Interviewer: The target is a TfoX N-terminal domain-containing protein from Alphaproteobacteria.

Target sequence: MLDASFKDYVIDQLRDVGGAGARAMFGGFGIYKGGVMFGLIADDELYFKVDDSNRPDFEARKSKPFVYEGKGKPIAMSYWRVPDDVLEDTDQLRAWALKAHEVAFKKRTTPAAQPRRRFRATTRARR

Starting binder: MDFIDIIYFLENDDIDDVIFALIELAKYNGIDQDEVDEVIEKKPSKEEVIKFIIKLLKKLGYLSQ

Folding the sequences together gives this model.
């Protein structure tokens, strides 16, 4: 009864980002714009994609990366928690989200590895 | 979204997105954390992680053999 409430809140807060949406990702959610995943939701916390260009913004707010607590060393990933004040301010959230999308898009700019085949999801909905 | 679409998006994403998907798949289905840790600790390629995800999806009955 609980799991989707935070995701719905996040998507509403991202309403000015144009084309942002959530896809269920097994036990969490991926946040996408234009087919590019730039955010994720795990355990009711929102994370955005980070590289050197936007890491200082997160560090200034004492944010931390998403960490998988495995049997060995913890594994820090390139997603960092979005601060509560940013999430609650739709103008700041929009700015941070668009930057995270830019970061994520740059990591996907090798399209030669992708077939040109269309996804069929849009045509199956109408049977 | 069905799993075929997820796999196509993961093939275009960086490895961190793929590892996130594996972590959530295992958590959601109660897969032994030791098995996931063993894969991740080997520092796999993106393609190796995707193959492991597909193998798990087939084993769990989400994809046909």

Designer: All structures and binding outcomes here are computed predictions, not measurements.

Interviewer: The first trial changes binder Ile23 to Gln and Asp37 to Asn. Both rest against target Tyr68, and Asp37 hydrogen-bonds to that tyrosine and the target's Lys71 backbone. What happens?

Designer: The pair is predicted to destabilize the complex greatly, leaving no reliable pose. Glutamine may be too polar beside the aromatic ring, or asparagine may disturb the hydrogen bonds. The starting design remains the parent, on which further mutations are made.

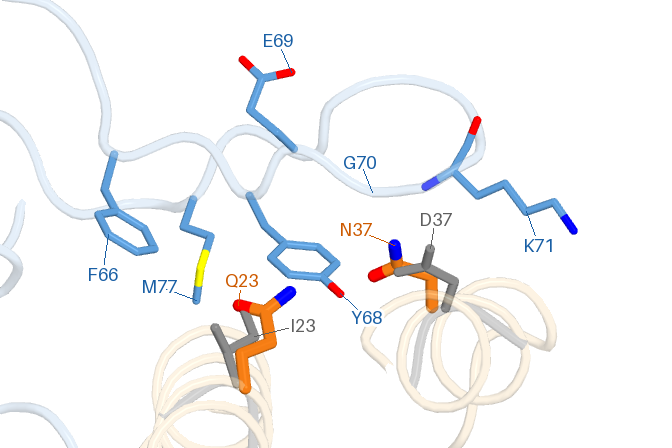
Ile23 to Gln and Asp37 to Asn overlaid on the parent's pose, with old side chains gray, new ones orange, and target residues, including Tyr68 and Lys71, blue. Only one of the repeated predictions is pictured each time, with dashes for its possible hydrogen bonds; the text counts only contacts that most of the models share.

Interviewer: What about Ile6 to Arg with Leu25 to Phe? These binder residues, in helices 1 and 2, both touch target Phe26.

Designer: That is expected to hurt, and the binder's placement becomes uncertain. A charge beside the phenyl ring or crowding from a second ring could be responsible.

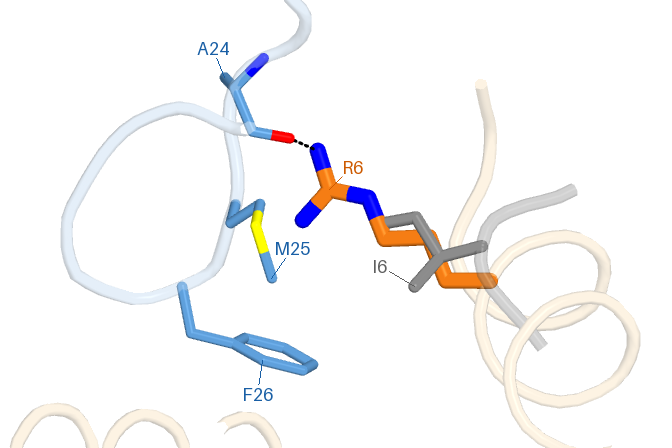
Ile6 to Arg, with target Ala24, Met25 and Phe26.

Interviewer: Next, binder Phe20 to Leu accompanies Asp37 to Asn. Phe20, in helix 2, lies against target Met25, Met37, Leu40 and Phe66, while Asp37 holds the target's Tyr68 loop.

Designer: This variant is predicted to bind worse, with no dependable pose. Leucine may underfill the hydrophobic patch, but Asp37 to Asn appears in two losses and could contribute to both.

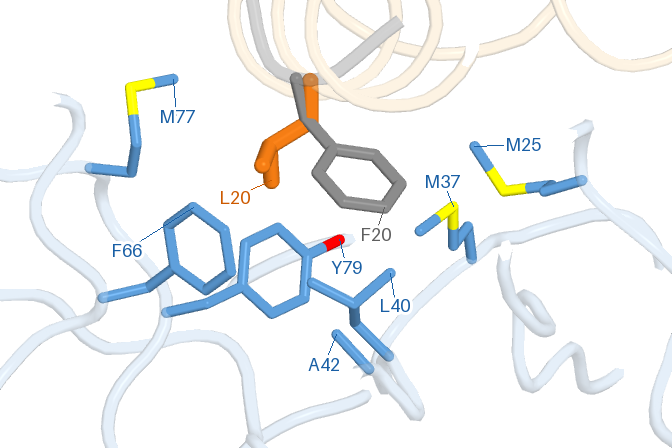
Phe20 to Leu among target Met25, Met37, Leu40 and Phe66.

Interviewer: How about binder Asn12 to Glu and Asp34 to Pro? The Asn12 backbone hydrogen-bonds to target Arg108, and Asp34, in helix 3, forms a salt bridge with target Lys71.

Designer: Together they are predicted to be neutral, so the parent stays. Glu12 keeps the backbone bond and adds a salt bridge to Arg108, while Pro34 only grazes Lys71. The effects may cancel, or both may be small.

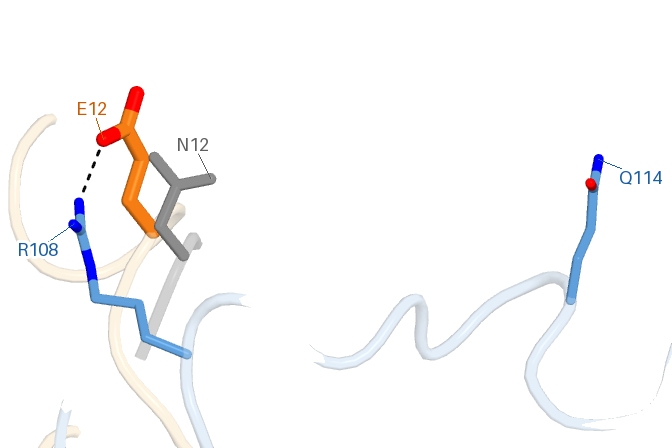
Asn12 to Glu, with target Arg108 and Gln114.

Interviewer: And Met1 to Glu, at the binder's N-terminus, which has no lasting target contact here?

Designer: No real change is predicted, and it is not kept. Glutamate finds no steady partner either, which probably explains the result.

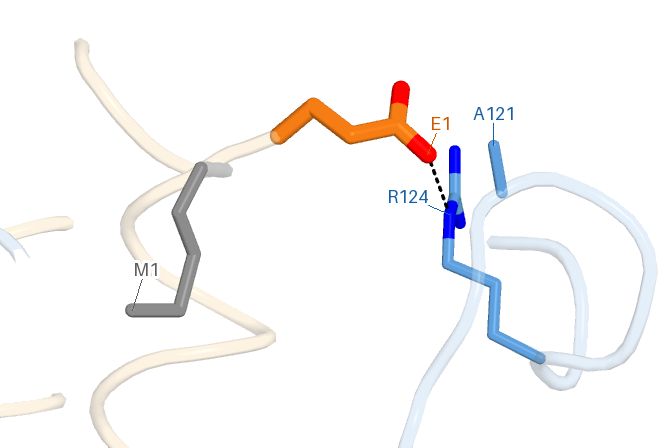
Met1 to Glu, with the parent overlaid on the new pose and target Ala121 and Arg124 drawn.

Interviewer: Now binder Asp5 to Glu and Asp16 to Glu. Asp5 has no regular partner. Asp16, in helix 2, touches target Met77 and hydrogen-bonds to target Ser78.

Designer: That is a large predicted gain, and this becomes the parent. Glu16 keeps those contacts, lies against target Ser78 and Tyr79, and forms salt bridges with target Lys49 and Lys107, while binder Asp17 loses its bridge to Lys49. Glu5 merely brushes target Arg23. The extra methylene at position 16 probably brings the charge within reach of the lysines, though neither mutation is tested alone.

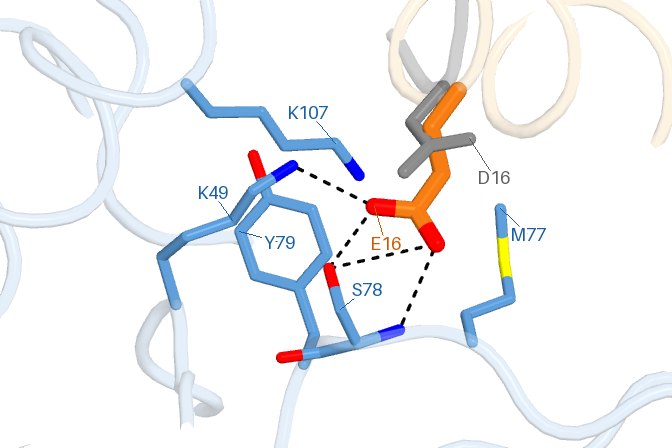
Asp16 to Glu, with the parent overlaid on the new pose, beside target Lys49, Met77, Ser78, Tyr79 and Lys107.

Interviewer: On that parent, what does binder Asp34 to Leu do? The aspartate lies against target Lys71 and pairs with its charge.

Designer: It is predicted to be strongly deleterious. Leucine still touches Lys71, but the salt bridge goes and the pose shifts, with helix 1 trading contacts and hydrogen bonds to target Arg108 and Tyr32 lost. Since proline was tolerated in an earlier pair, hydrophobic bulk may matter more than the missing charge.

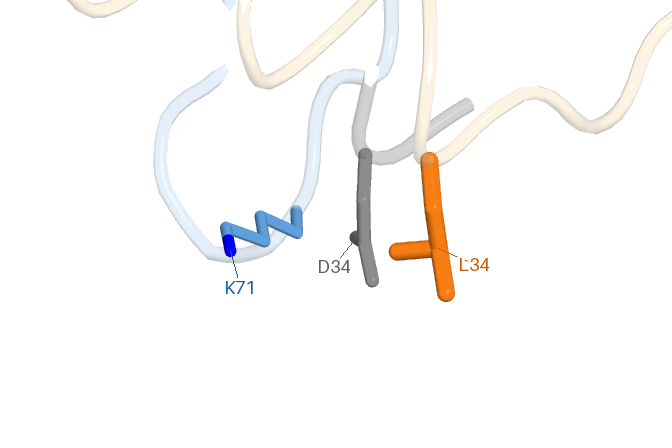
Asp34 to Leu beside target Lys71.

Interviewer: Next come Ile19 to Trp and Lys27 to Asn in binder helix 2. Ile19 contacts target Met77, and Lys27 forms a salt bridge with target Asp43.

Designer: The predicted loss is large, and no trustworthy pose emerges. Tryptophan may be too big beside the methionine, and short, neutral asparagine cannot replace a salt bridge. Either could account for it.

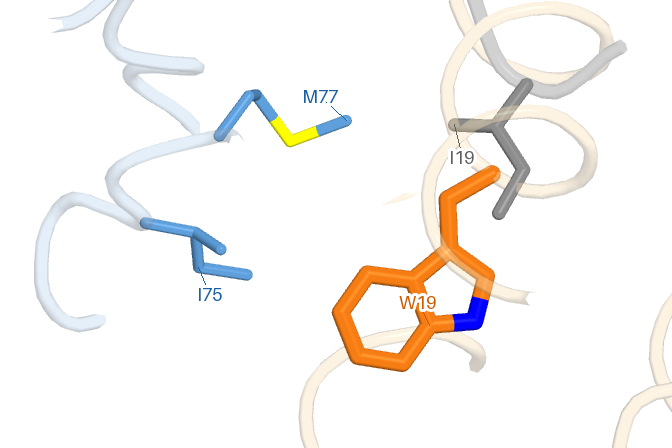
Ile19 to Trp, with target Ile75 and Met77.

Interviewer: What about binder Met1 to Ile? In this parent, the methionine reaches target Phe26.

Designer: It is expected to make little difference and is not kept. Isoleucine makes no lasting contact, and binder Asp34 also lets go of target Lys71, suggesting that neither interaction is essential here.

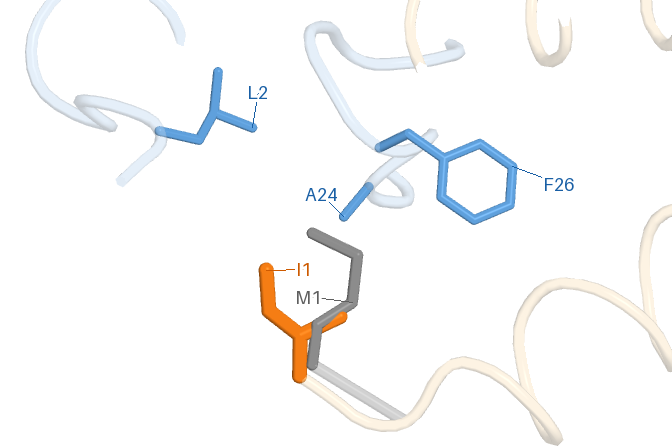
Met1 to Ile, with target Leu2, Ala24 and Phe26.

Interviewer: Then binder Glu16 to Tyr with Ile53 to Asn. Glu16 engages target Lys49, Lys107 and Met77 through Tyr79, while Ile53, in helix 4, touches target Phe26.

Designer: The design is predicted to bind far worse, and its pose is unresolved. Tyrosine removes the charge facing the lysines, and asparagine puts a polar group into a hydrophobic cluster. Both are plausible causes.

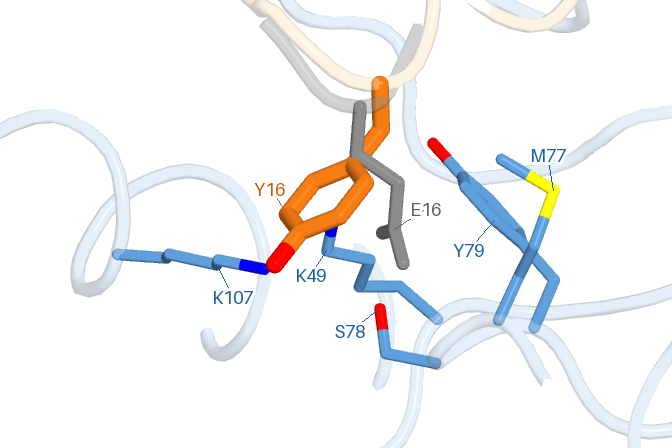
Glu16 to Tyr overlaid on the parent's pose, with target Lys49, Ser78, Tyr79 and Lys107.

Interviewer: Binder Asp17 touches target Met37 and hydrogen-bonds to target Tyr79. How does Asp17 to Asn fare?

Designer: It is predicted to be neutral, so the parent stands. The similarly sized amide keeps both contacts, which suggests that this parent needs no charge there.

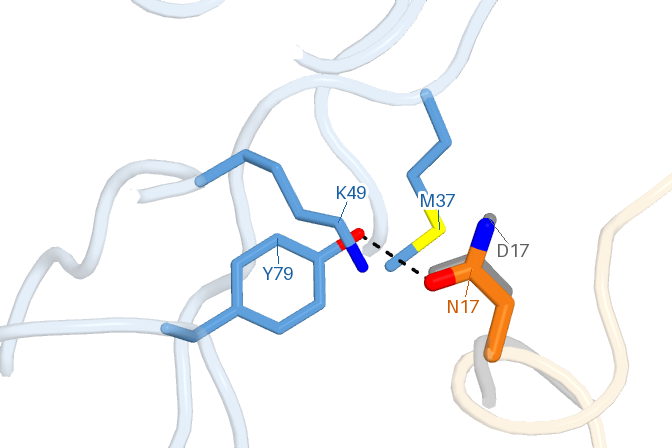
Asp17 to Asn, with target Met37, Lys49 and Tyr79.

Interviewer: And binder Asp34 to Trp, replacing the salt-bridge partner of target Lys71?

Designer: That is expected to hurt badly. Tryptophan lies against the lysine without pairing with its charge, and the hydrogen bonds to target Arg108 and Tyr32 disappear, as with leucine. A bulky hydrophobic residue here seems to disturb distant parts of the interface.

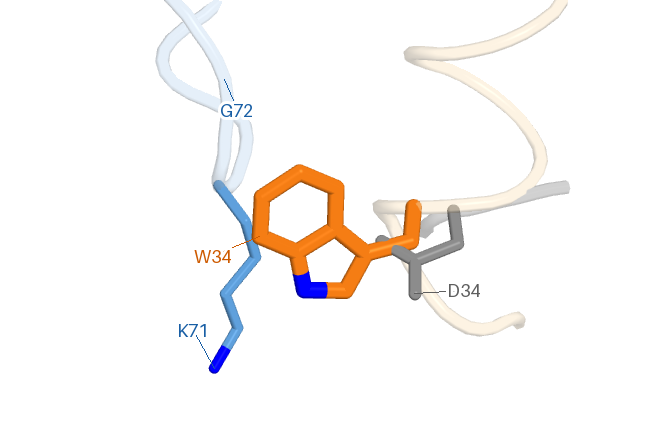
Asp34 to Trp, with target Lys71 and Gly72.

Interviewer: In binder helix 1, Phe3 rests on target Phe26. What comes of Phe3 to Tyr?

Designer: It is predicted to be beneficial and joins the parent. Tyr3 rests on the same ring. Its hydroxyl may suit a partly exposed edge, but no new contact explains the gain.

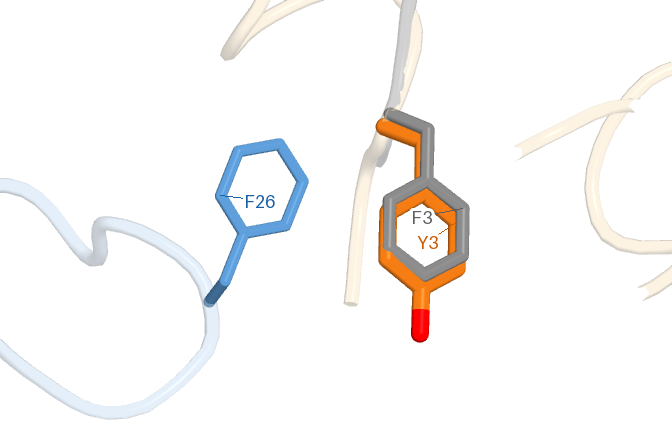
Phe3 to Tyr beside target Phe26.

Interviewer: Next is Gln33 to Pro in binder helix 3. The glutamine hydrogen-bonds to the backbone of target Glu69.

Designer: Predicted binding is about the same, and the mutation is left behind. Pro33 loses that bond and only skims target Tyr68, while binder Asp37 gains a bond to the target's Gly72 backbone, perhaps compensating.

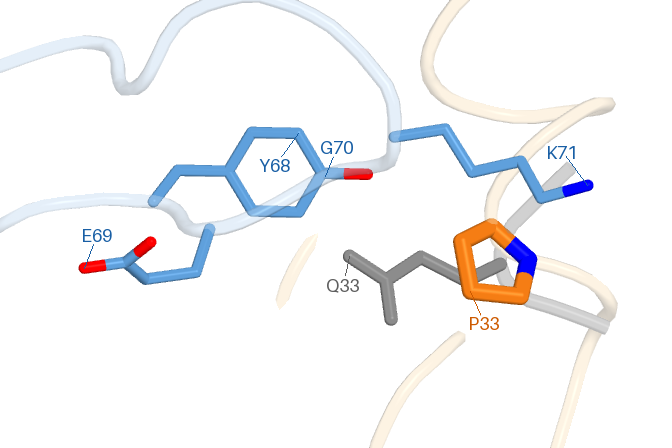
Gln33 to Pro, with target Tyr68, Glu69, Gly70 and Lys71.

Interviewer: What about binder Met1 to Glu with Asn12 to Gln? Met1 touches target Phe26, and the Asn12 backbone bonds to target Arg108.

Designer: The pair is expected neither to help nor to hurt, so the parent is unchanged. Glu1 has no steady partner, and Gln12 keeps the bond, as is reasonable for a backbone interaction. Binder Asp14 gains a salt bridge with target Lys107.

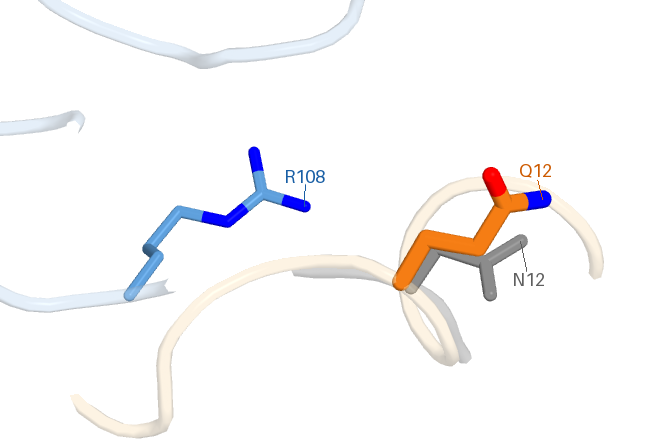
Asn12 to Gln beside target Arg108.

Interviewer: And binder Met1 to Glu alone on this parent, again replacing the methionine against target Phe26?

Designer: Here it is predicted to destabilize the complex sharply. Glu1 makes no lasting contact. Helix 1 gains contacts with target Arg23 and Ala24, while the hydrogen bonds to target Arg108 and Tyr32 are lost. That rearrangement may be the cost, but the contacts do not explain why the same mutation is tolerated in other backgrounds.

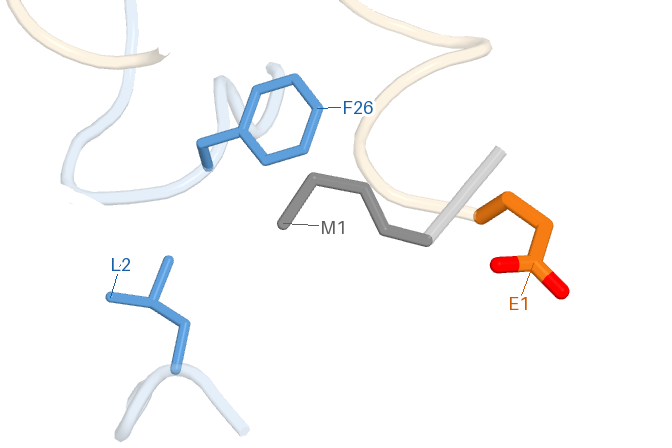
Met1 to Glu, with target Leu2 and Phe26.

Interviewer: Suppose binder Met1 to Glu comes with Asp13 to Gln. Met1 meets target Phe26, and Asp13, in the loop after helix 1, touches and hydrogen-bonds to target Tyr32.

Designer: That combination is predicted to be neutral and is not kept. Glu1 grazes target Arg23, and Gln13 trades Tyr32 for hydrogen bonds to the backbones of target Gly35 and Met37. Binder Phe9 gains packing, although Glu16 loses contact with target Lys49 and Tyr79. The new contacts may offset the losses.

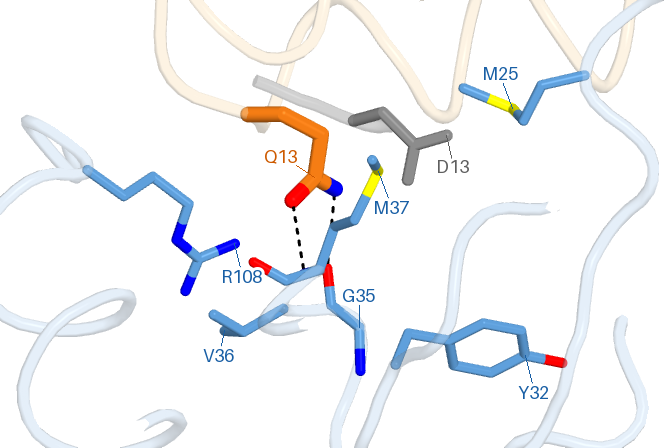
Asp13 to Gln, with target Tyr32, Gly35 and Met37.

Interviewer: Which design comes out best overall?

Designer: The one carrying Phe3 to Tyr, Asp5 to Glu and Asp16 to Glu. It is predicted to bind far better than the start, with a confidently modelled interface.

Its sequence: MDYIEIIYFLENDDIEDVIFALIELAKYNGIDQDEVDEVIEKKPSKEEVIKFIIKLLKKLGYLSQ

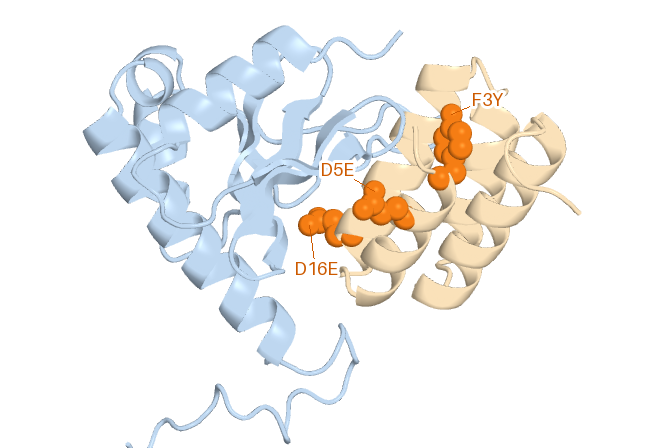
The final complex, with the target pale blue, the binder pale orange, and the side chains that differ from the start as orange spheres.

Interviewer: So what does this target want from a binder?

Designer: The predictions favor hydrophobic packing flanked by polar contacts, with binder helix 2 at the center. There, Phe20 covers the patch around target Met25, Leu40 and Phe66, Ile19 and Ile23 meet target Met77 and Tyr68, and Lys27 pairs with target Asp43. Binder position 16 appears to suit glutamate, which reaches target Lys49 while bonding to Ser78.

Around target Phe26, they favor tyrosine at binder position 3, along with nonpolar Ile6, Leu25 and Ile53. Against the target loop from Tyr68 to Lys71, they favor keeping binder Asp37 and avoiding bulky hydrophobic residues at position 34.

They also argue against polar replacements or size changes among the core packing residues, though that evidence comes from paired mutations. Binder positions 12, 17 and 33 look more tolerant. Methionine is the safer choice at binder position 1, where glutamate ranges from neutral to a large predicted loss depending on the rest of the sequence.